# Fitting a nanobody to a response regulator's mixed surface

The site on this Xanthomonadaceae response regulator sets hydrophobic side chains beside positively charged ones. A binder must cover the oily surface while accommodating charges that are costly to strip of water. All structures and binding effects described here were computed, not measured.

Target: MGLDGKAVRVLLVEDEPTLMMVLEQAIAQVGYDVSKTAEDLPTALACAEEAAFDVAVLDVNLNGVESYPVADRLVELGVPFLFTTGLGANRLPDRFKGTPFLEKPFRLKEIAAALQSLRQELEVH

Starting nanobody: QVQLVESGGGLVQPGGSLRLSCAASGFTFSDYEMNWYRQVPGQGLEWVTSIDTGGKAEYADSVKGRFTVSRDNPKSTVSLQMNSLKPEDTGVYYCMAELGLLFLNIHWGQGTQVTVSS

Predicted starting complex, target first:
């Protein structure tokens, strides 16, 4: 089975420690491997340069700073990603229209569907 | 001890039907939203359907109109009637019980195999 030894690896970028732990568990529950985590923009940018993940889950707001520079780098690298946010009022820049986007609080089924979409993108690229 | 035990899987031809059942014990079943997920080899888990504590059902687009979920709170069971089965429905079907938000109180069954093949 592909999940046991071939799970898609995920970079998880989230600044709140309790939510990081909850998201790690949720992502694992739906068959993905959180291989890298980052809690702030500098760490996330450094992680983006590593070949240690296949897709990414990015909080839009990292300690008051937007994660868009990480997203821009992931686009350059051809890495599929999705955004999460705690506030639905924030608008994504036009260049990220069409990117999967989840508002907190979200359900496991929403995370499963969004990750499934990213895996399908990964198979194209 | 929390247990979710699925049954009713098997081999069927395309267009056939199966009824899955999930028997729950060890928790207050009526407080939990019940879910069915499925897993196809080489893929992550796919959400199939949910039924909330009030009996309101939701379905993934891929099964809507073909699958019907129901729950029987006195018997602590959730069932999935699957009609007009397609080869794409092949996989291991898992029952899952969920309380609250943020996926903190989740219980999974062991799964039952459904194979749709000529």
């Amino acid at each position: 089975m592909g999940l046991d030894g071939k799970a898609v690896r995920v970079l998880l970028v989230e600044d709140e420690p309790t939510l990081m732990m909850v998201l790690e568990q949720a992502i694992a529950q739906v068959g993905y491997d959180v291989s890298k985590t980052a809690e702030d923009l500098p760490t996330a940018l450094a992680c983006a340069e590593e070949a240690a993940f296949d897709v990414a889950v990015l909080d839009v707001n990292l300690n008051g700073v937007e994660s868009y520079p990480v997203a821009d780098r992931l686009v350059e690298l051809g890495v599929p990603f999705l955004f999460t946010t705690g506030l639905g009022a924030n608008r994504l820049p036009d260049r990220f229209k069409g990117t999967p986007f989840l508002e907190k609080p979200f359900r496991l089924k929403e995370i499963a569907a969004a990750l499934q979409s990213l895996r399908q993108e990964l198979e194209v690229h | 001890q929390v247990q979710l035990v699925e049954s009713g899987g098997g081999l069927v031809q395309p267009g056939g039907s199966l009824r899955l059942s999930c028997a729950a014990s060890g928790f207050t079943f009526s407080d939990y939203e019940m879910n069915w997920y499925r897993q196809v080899p080489g893929q992550g888990l796919e959400w199939v359907t949910s039924i909330d504590t009030g009996g309101k059902a939701e379905y993934a687009d891929s099964v809507k109109g073909r699958f019907t979920v129901s729950r029987d709170n006195p018997k602590s069971t959730v069932s999935l009637q699957m009609n007009s089965l397609k080869p794409e429905d092949t996989g291991v079907y898992y029952c899952m019980a969920e309380l609250g938000l943020l996926f903190l109180n989740i219980h999974w069954g062991q799964g039952t195999q459904v194979t749709v093949s000529s």

Residues are numbered sequentially along each chain, without an antibody numbering scheme. Each design was built on and compared with the best so far, called the reference.

## The CDR3 tip and the hydrophobic patch

The first design made the binder changes G54D+F103L. G54 in CDR2 had no lasting contact, while F103 in CDR3 lay against the target's V22, A26, F106, R107, L108 and I111. Per the model, the pair probably left recognition about the same, and it was not kept. D54 stayed clear of the target, and L103 reached only V22, R107 and L108, apparently enough for a smaller hydrophobic residue to serve.

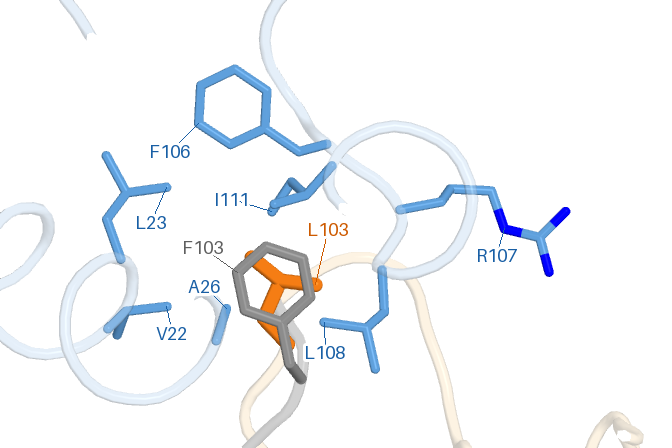
F103L is shown by the target's V22, F106 and L108, with the old side chain gray, the new one orange and target residues blue. These views use one predicted model apiece and draw its polar contacts as dashes; a bond that most other predictions lack is treated as absent in the text.

L101E+L102Y+F103L revisited F103 along with L101 and L102, which grazed the target's R107 and V22, respectively. For this variant, predicted binding improved, and it became the reference. Y102 rested on the target's L19, K104, P105 and F106, L103 covered the hydrophobic patch, and E101 made no lasting contact. The binder's E33 also gained a salt bridge to the target's K109. The tyrosine's broad ring plausibly helped, though it was not tested alone.

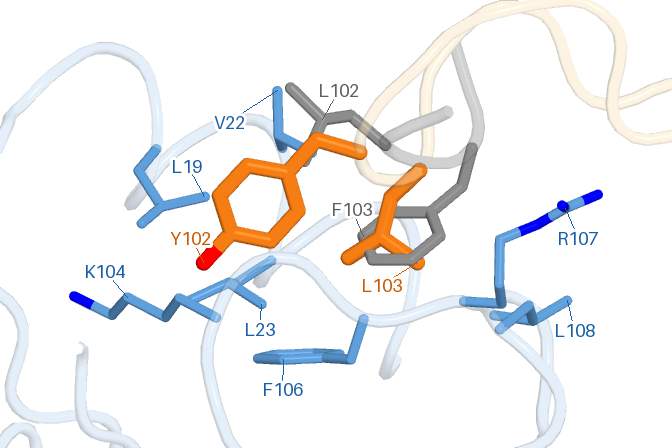
F103L and L102Y are shown near the target's L19, V22, K104 and F106.

## The acidic residues facing the basic stretch

In E98W+I106S, both changes fell in CDR3. E98 had formed a salt bridge with the target's R107 and a hydrogen bond to the backbone of L108, whose side chain the binder's I106 touched. For this binder, the pair was predicted to hinder binding severely. No reliable pose emerged. Tryptophan cannot supply glutamate's charge, and serine offers little hydrophobic surface, so either could have been responsible.

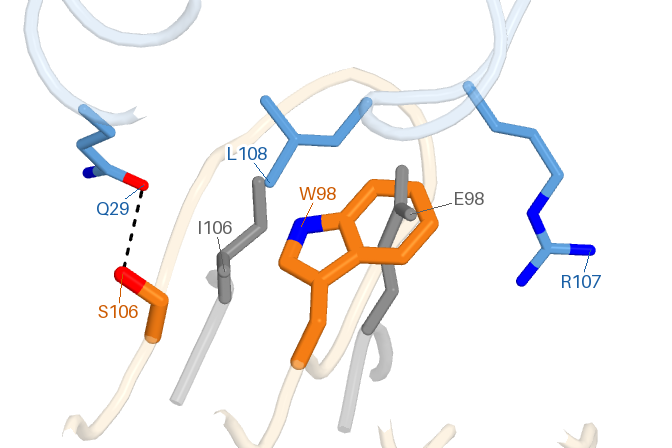
E98W and I106S are shown with the target's Q29, R107 and L108.

E33P+E98A+L104Y replaced E98 together with E33, the CDR1 partner of the target's K109, and L104, which leaned on the target's V22. With these applied, binding was expected to fall sharply. The model could not place the binder with confidence. Removing acids from a basic surface was a likely cause, and proline may also have strained the backbone.

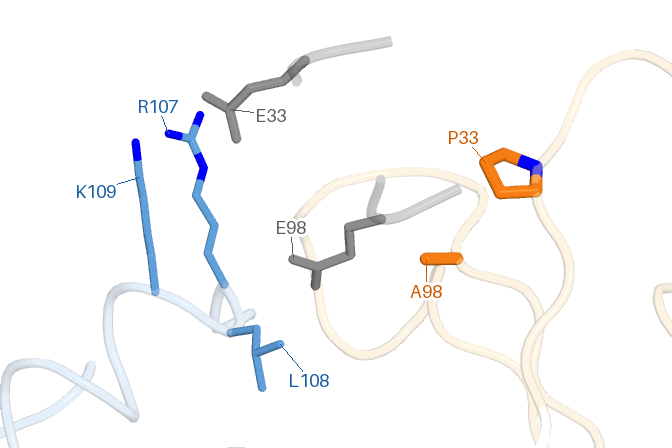
E98A and E33P are shown with the target's R107, L108 and K109.

E58V+E98Y exchanged E58, a CDR2 residue paired with the target's K109, and E98, paired with R107. Per the model, this probably impaired recognition greatly. No dependable complex was found, consistent with both target charges losing an acidic partner.

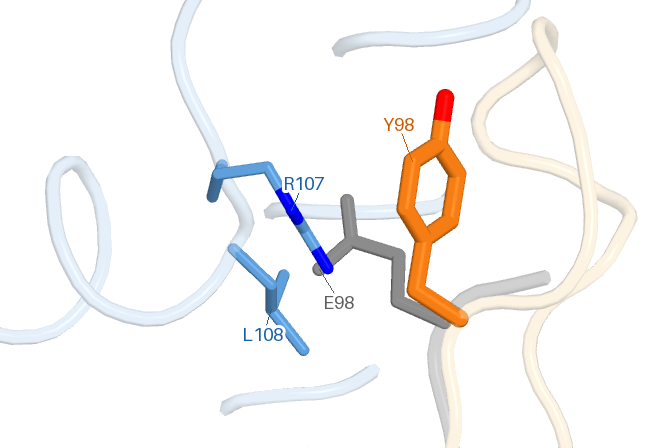
E98Y, laid onto the reference pose, is shown beside the target's R107 and L108.

## The CDR3 tip and its surroundings

N35V+L103K altered N35 in CDR1, which brushed the target's K109, and L103, which sat among the target's V22, L23, A26, F106, R107 and L108. For this variant, predicted binding deteriorated badly. The pose was unresolved, but lysine would presumably have brought a positive charge into an oily patch next to an arginine.

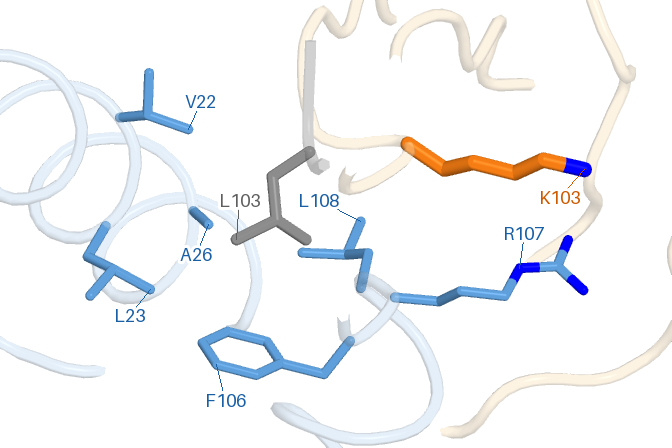
L103K is shown with the target's V22, L23, A26, F106, R107 and L108.

N35R+E98S+L103I combined changes at those same positions with one at E98, the partner of the target's R107. For this binder, the set was computed to hinder binding heavily, leaving no trustworthy pose. Adding a base and removing an acid near a basic surface offered a plausible explanation, so isoleucine itself could not be judged.

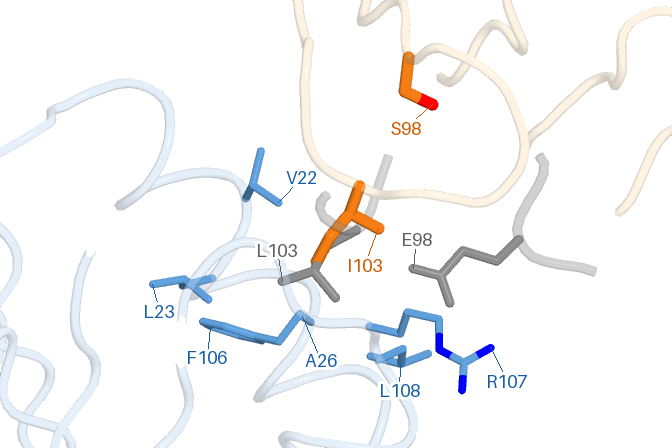
L103I and E98S are shown near the target's V22, F106, R107 and L108.

Y102M+L103H replaced the ring lying on the target's L19 and K104 through F106, along with the leucine in the hydrophobic patch. Once these were applied, predicted binding dropped steeply. M102 only skimmed the target, H103 retained just R107, and E98 lost its hydrogen bond to the target's L108. Histidine was probably too polar for the patch, though methionine may have shared the blame.

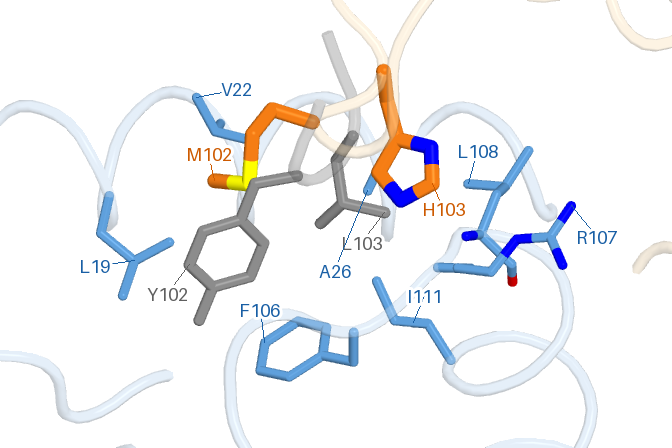
L103H and Y102M are shown near the target's L19, V22, F106 and L108.

Y102K+I106V changed the same tyrosine and shortened I106, which touched the target's L108. Per the model, the pair probably impaired recognition. K102 found no stable partner, V106 merely grazed the target's Q29, and the binder's M96 and E98 lost contacts with L108. Looser packing at both sites may have explained the decline.

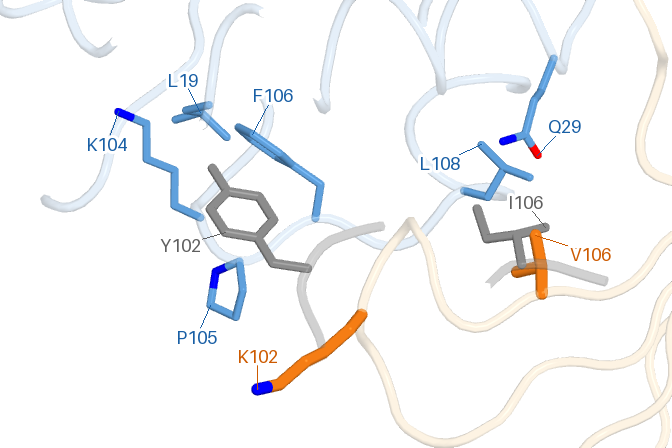
Y102K and I106V are shown near the target's L19, Q29, P105 and L108.

## CDR3 along the target's R107

L99G+G100E changed neighboring CDR3 residues that had no persistent target contact. For this variant, modelled binding improved, making it the new reference. G99 formed a backbone hydrogen bond to the target's R107, which E100 touched lightly. Glycine may have let the loop bend toward the arginine while glutamate added complementary charge, but their contributions were not separated.

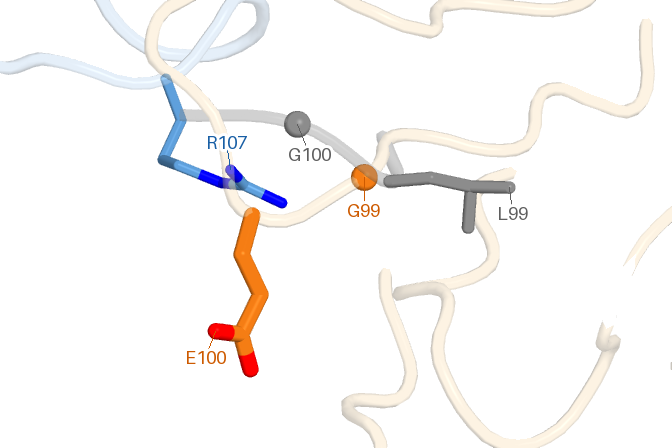
G100E and L99G are shown beside the target's R107.

E33D+Y102D shortened E33, now bridging the target's R107 and K109, and replaced the ring resting around the target's P105. For this binder, the pair was predicted to hinder binding strongly. D33 reached only R107, and D102 made no lasting contact. Aspartate seemed too short to span both charges or to replace the ring's packing.

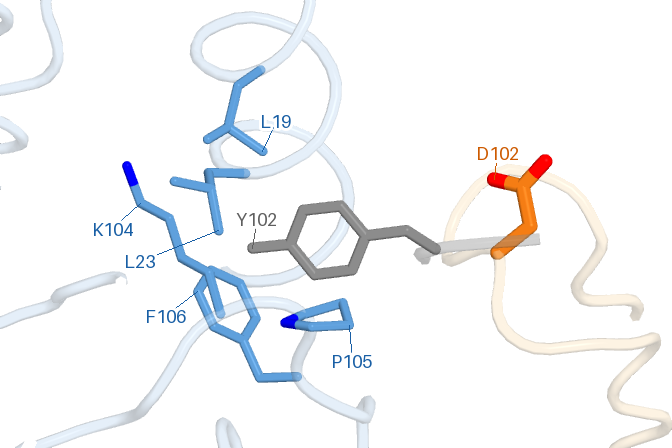
Y102D is shown near the target's L19, K104, P105 and F106.

E98D+Y102G trimmed the glutamate bonded to the target's R107 and L108 and removed the tyrosine side chain from beside P105. When both were applied, computed binding went far down. D98 and G102 only brushed the target's R107 and F106, respectively, and G99 lost its hydrogen bond. Aspartate kept the charge without the contacts, suggesting that reach mattered at 98, although the missing ring confounded the comparison.

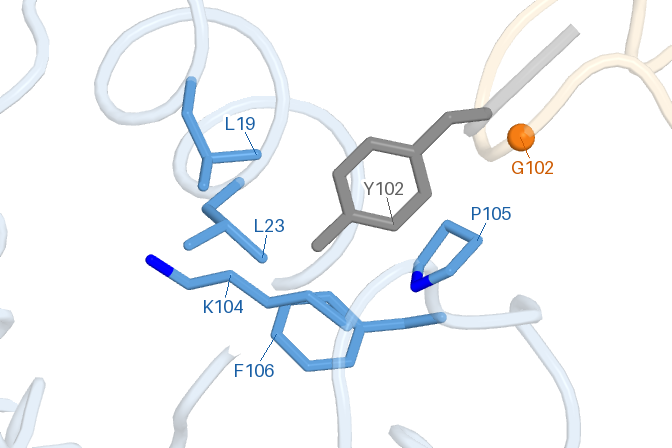
Y102G is shown near the target's L19, K104, P105 and F106.

## CDR2 and the CDR3 tip

E58K+L103Q reversed the charge paired with the target's K109 and made the residue in the hydrophobic patch polar. Per the model, this probably impaired recognition severely. K58 sat close to K109, Q103 had no lasting contact, and Y102 lost most of its packing. Repulsion and lost hydrophobic burial likely acted together.

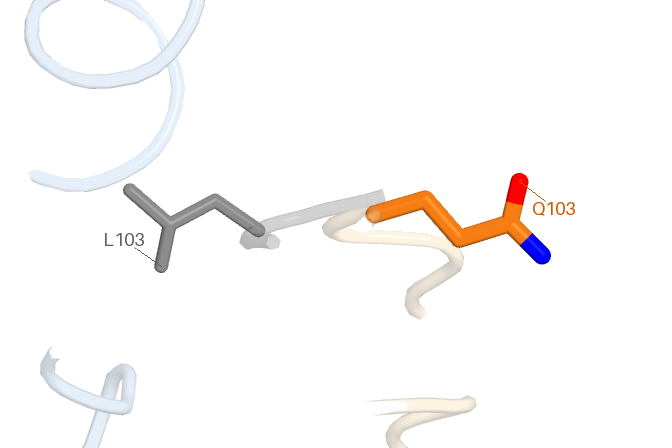
L103Q is shown with the old binder laid onto the new pose and no target residue near enough to draw.

Y102E+L103F exchanged the ring beside the target's P105 for an acid and restored phenylalanine to the patch that leucine had covered. For this variant, predicted binding deteriorated greatly. F103 kept leucine's contacts, whereas E102 held only P105 and the binder's I106 left the target's L108. Since phenylalanine had been tolerated earlier, glutamate was the likelier cause.

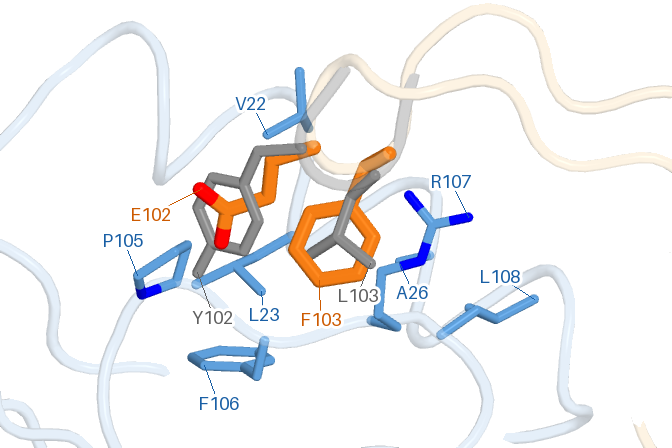
L103F and Y102E are shown near the target's V22, P105, F106 and L108.

K56T+Y102K replaced K56, a CDR2 residue with no stable contact, and Y102, still on the target's L19 and K104 through F106. For this binder, the pair was predicted to help binding, and it became the reference. The pose shifted, and K102 lay along the target's P105, F106 and R107, presumably using its long hydrocarbon stem. The framework's Y37 and L45 gained contacts with the target's L108 and Q29, while the E33–K109 and E98–R107 salt bridges disappeared. Lysine had fared worse alongside I106V in an earlier reference, so its value apparently depended on context.

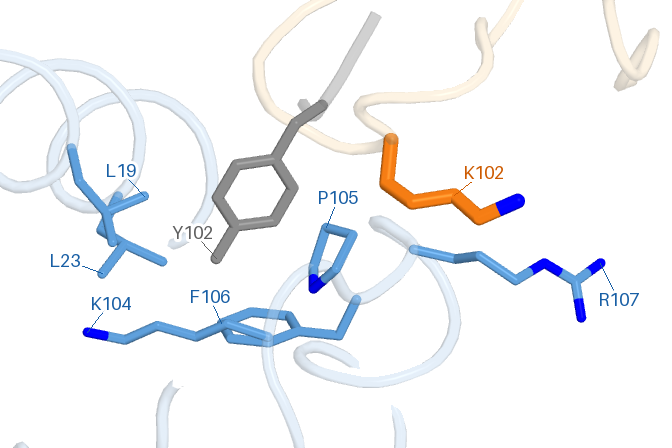
Y102K is shown near the target's L19, P105, F106 and R107.

E98W+K102Y changed E98, still against the target's R107 and hydrogen-bonded to L108, and K102, lying along P105 through R107. With this pair applied, binding was expected to plunge. No credible pose remained. Tyrosine had been accommodated before, so suspicion fell mainly on the bulky, uncharged tryptophan.

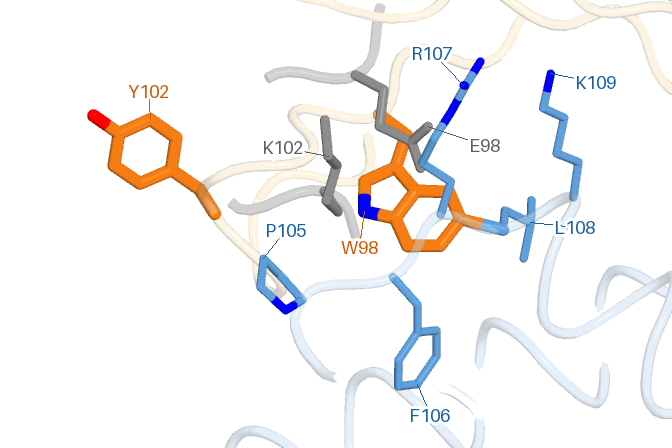
E98W and K102Y are shown with the target's P105 through K109.

## What the target asks of a binder

The best design carried K56T+L99G+G100E+L101E+L102K+F103L. It was predicted to bind far better than the start, with a confidently modelled interface.

Final nanobody: QVQLVESGGGLVQPGGSLRLSCAASGFTFSDYEMNWYRQVPGQGLEWVTSIDTGGTAEYADSVKGRFTVSRDNPKSTVSLQMNSLKPEDTGVYYCMAEGEEKLLNIHWGQGTQVTVSS

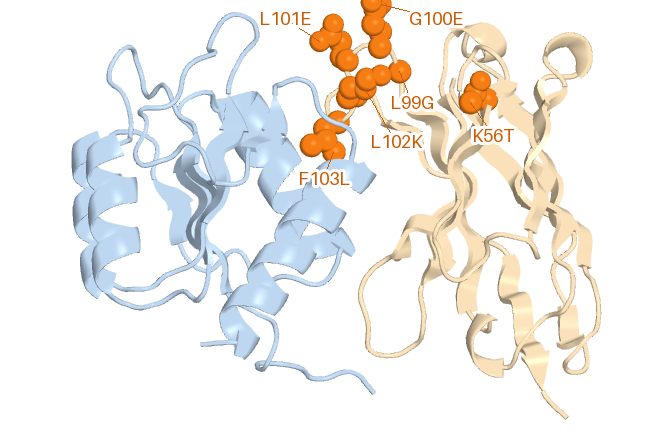
The final complex shows the target in pale blue, the binder in pale orange and the changed side chains as orange spheres.

The predictions favor glutamates at binder positions 33, 58 and 98, facing the target's R107 and K109. In the final model, E33 and E58 supplied the salt bridges, while E98 lay against R107 and bonded to the backbone of L108. Every design replacing one of these acids fared far worse, though always with other changes present.

They also favor leucine or phenylalanine at 103 against the target's F106 and L108, supported by the binder's Y37, M96 and W108 around L108 and its L104 on the target's L19 and V22. Position 102 suited a side chain able to lie along the target's P105 and F106, either tyrosine or, in the right context, lysine. Glycine at 99 with glutamate at 100 was favored as a pair. The predictions argue against polar or charged residues at 103, acids or glycine at 102, and added positive charge facing the target's K109.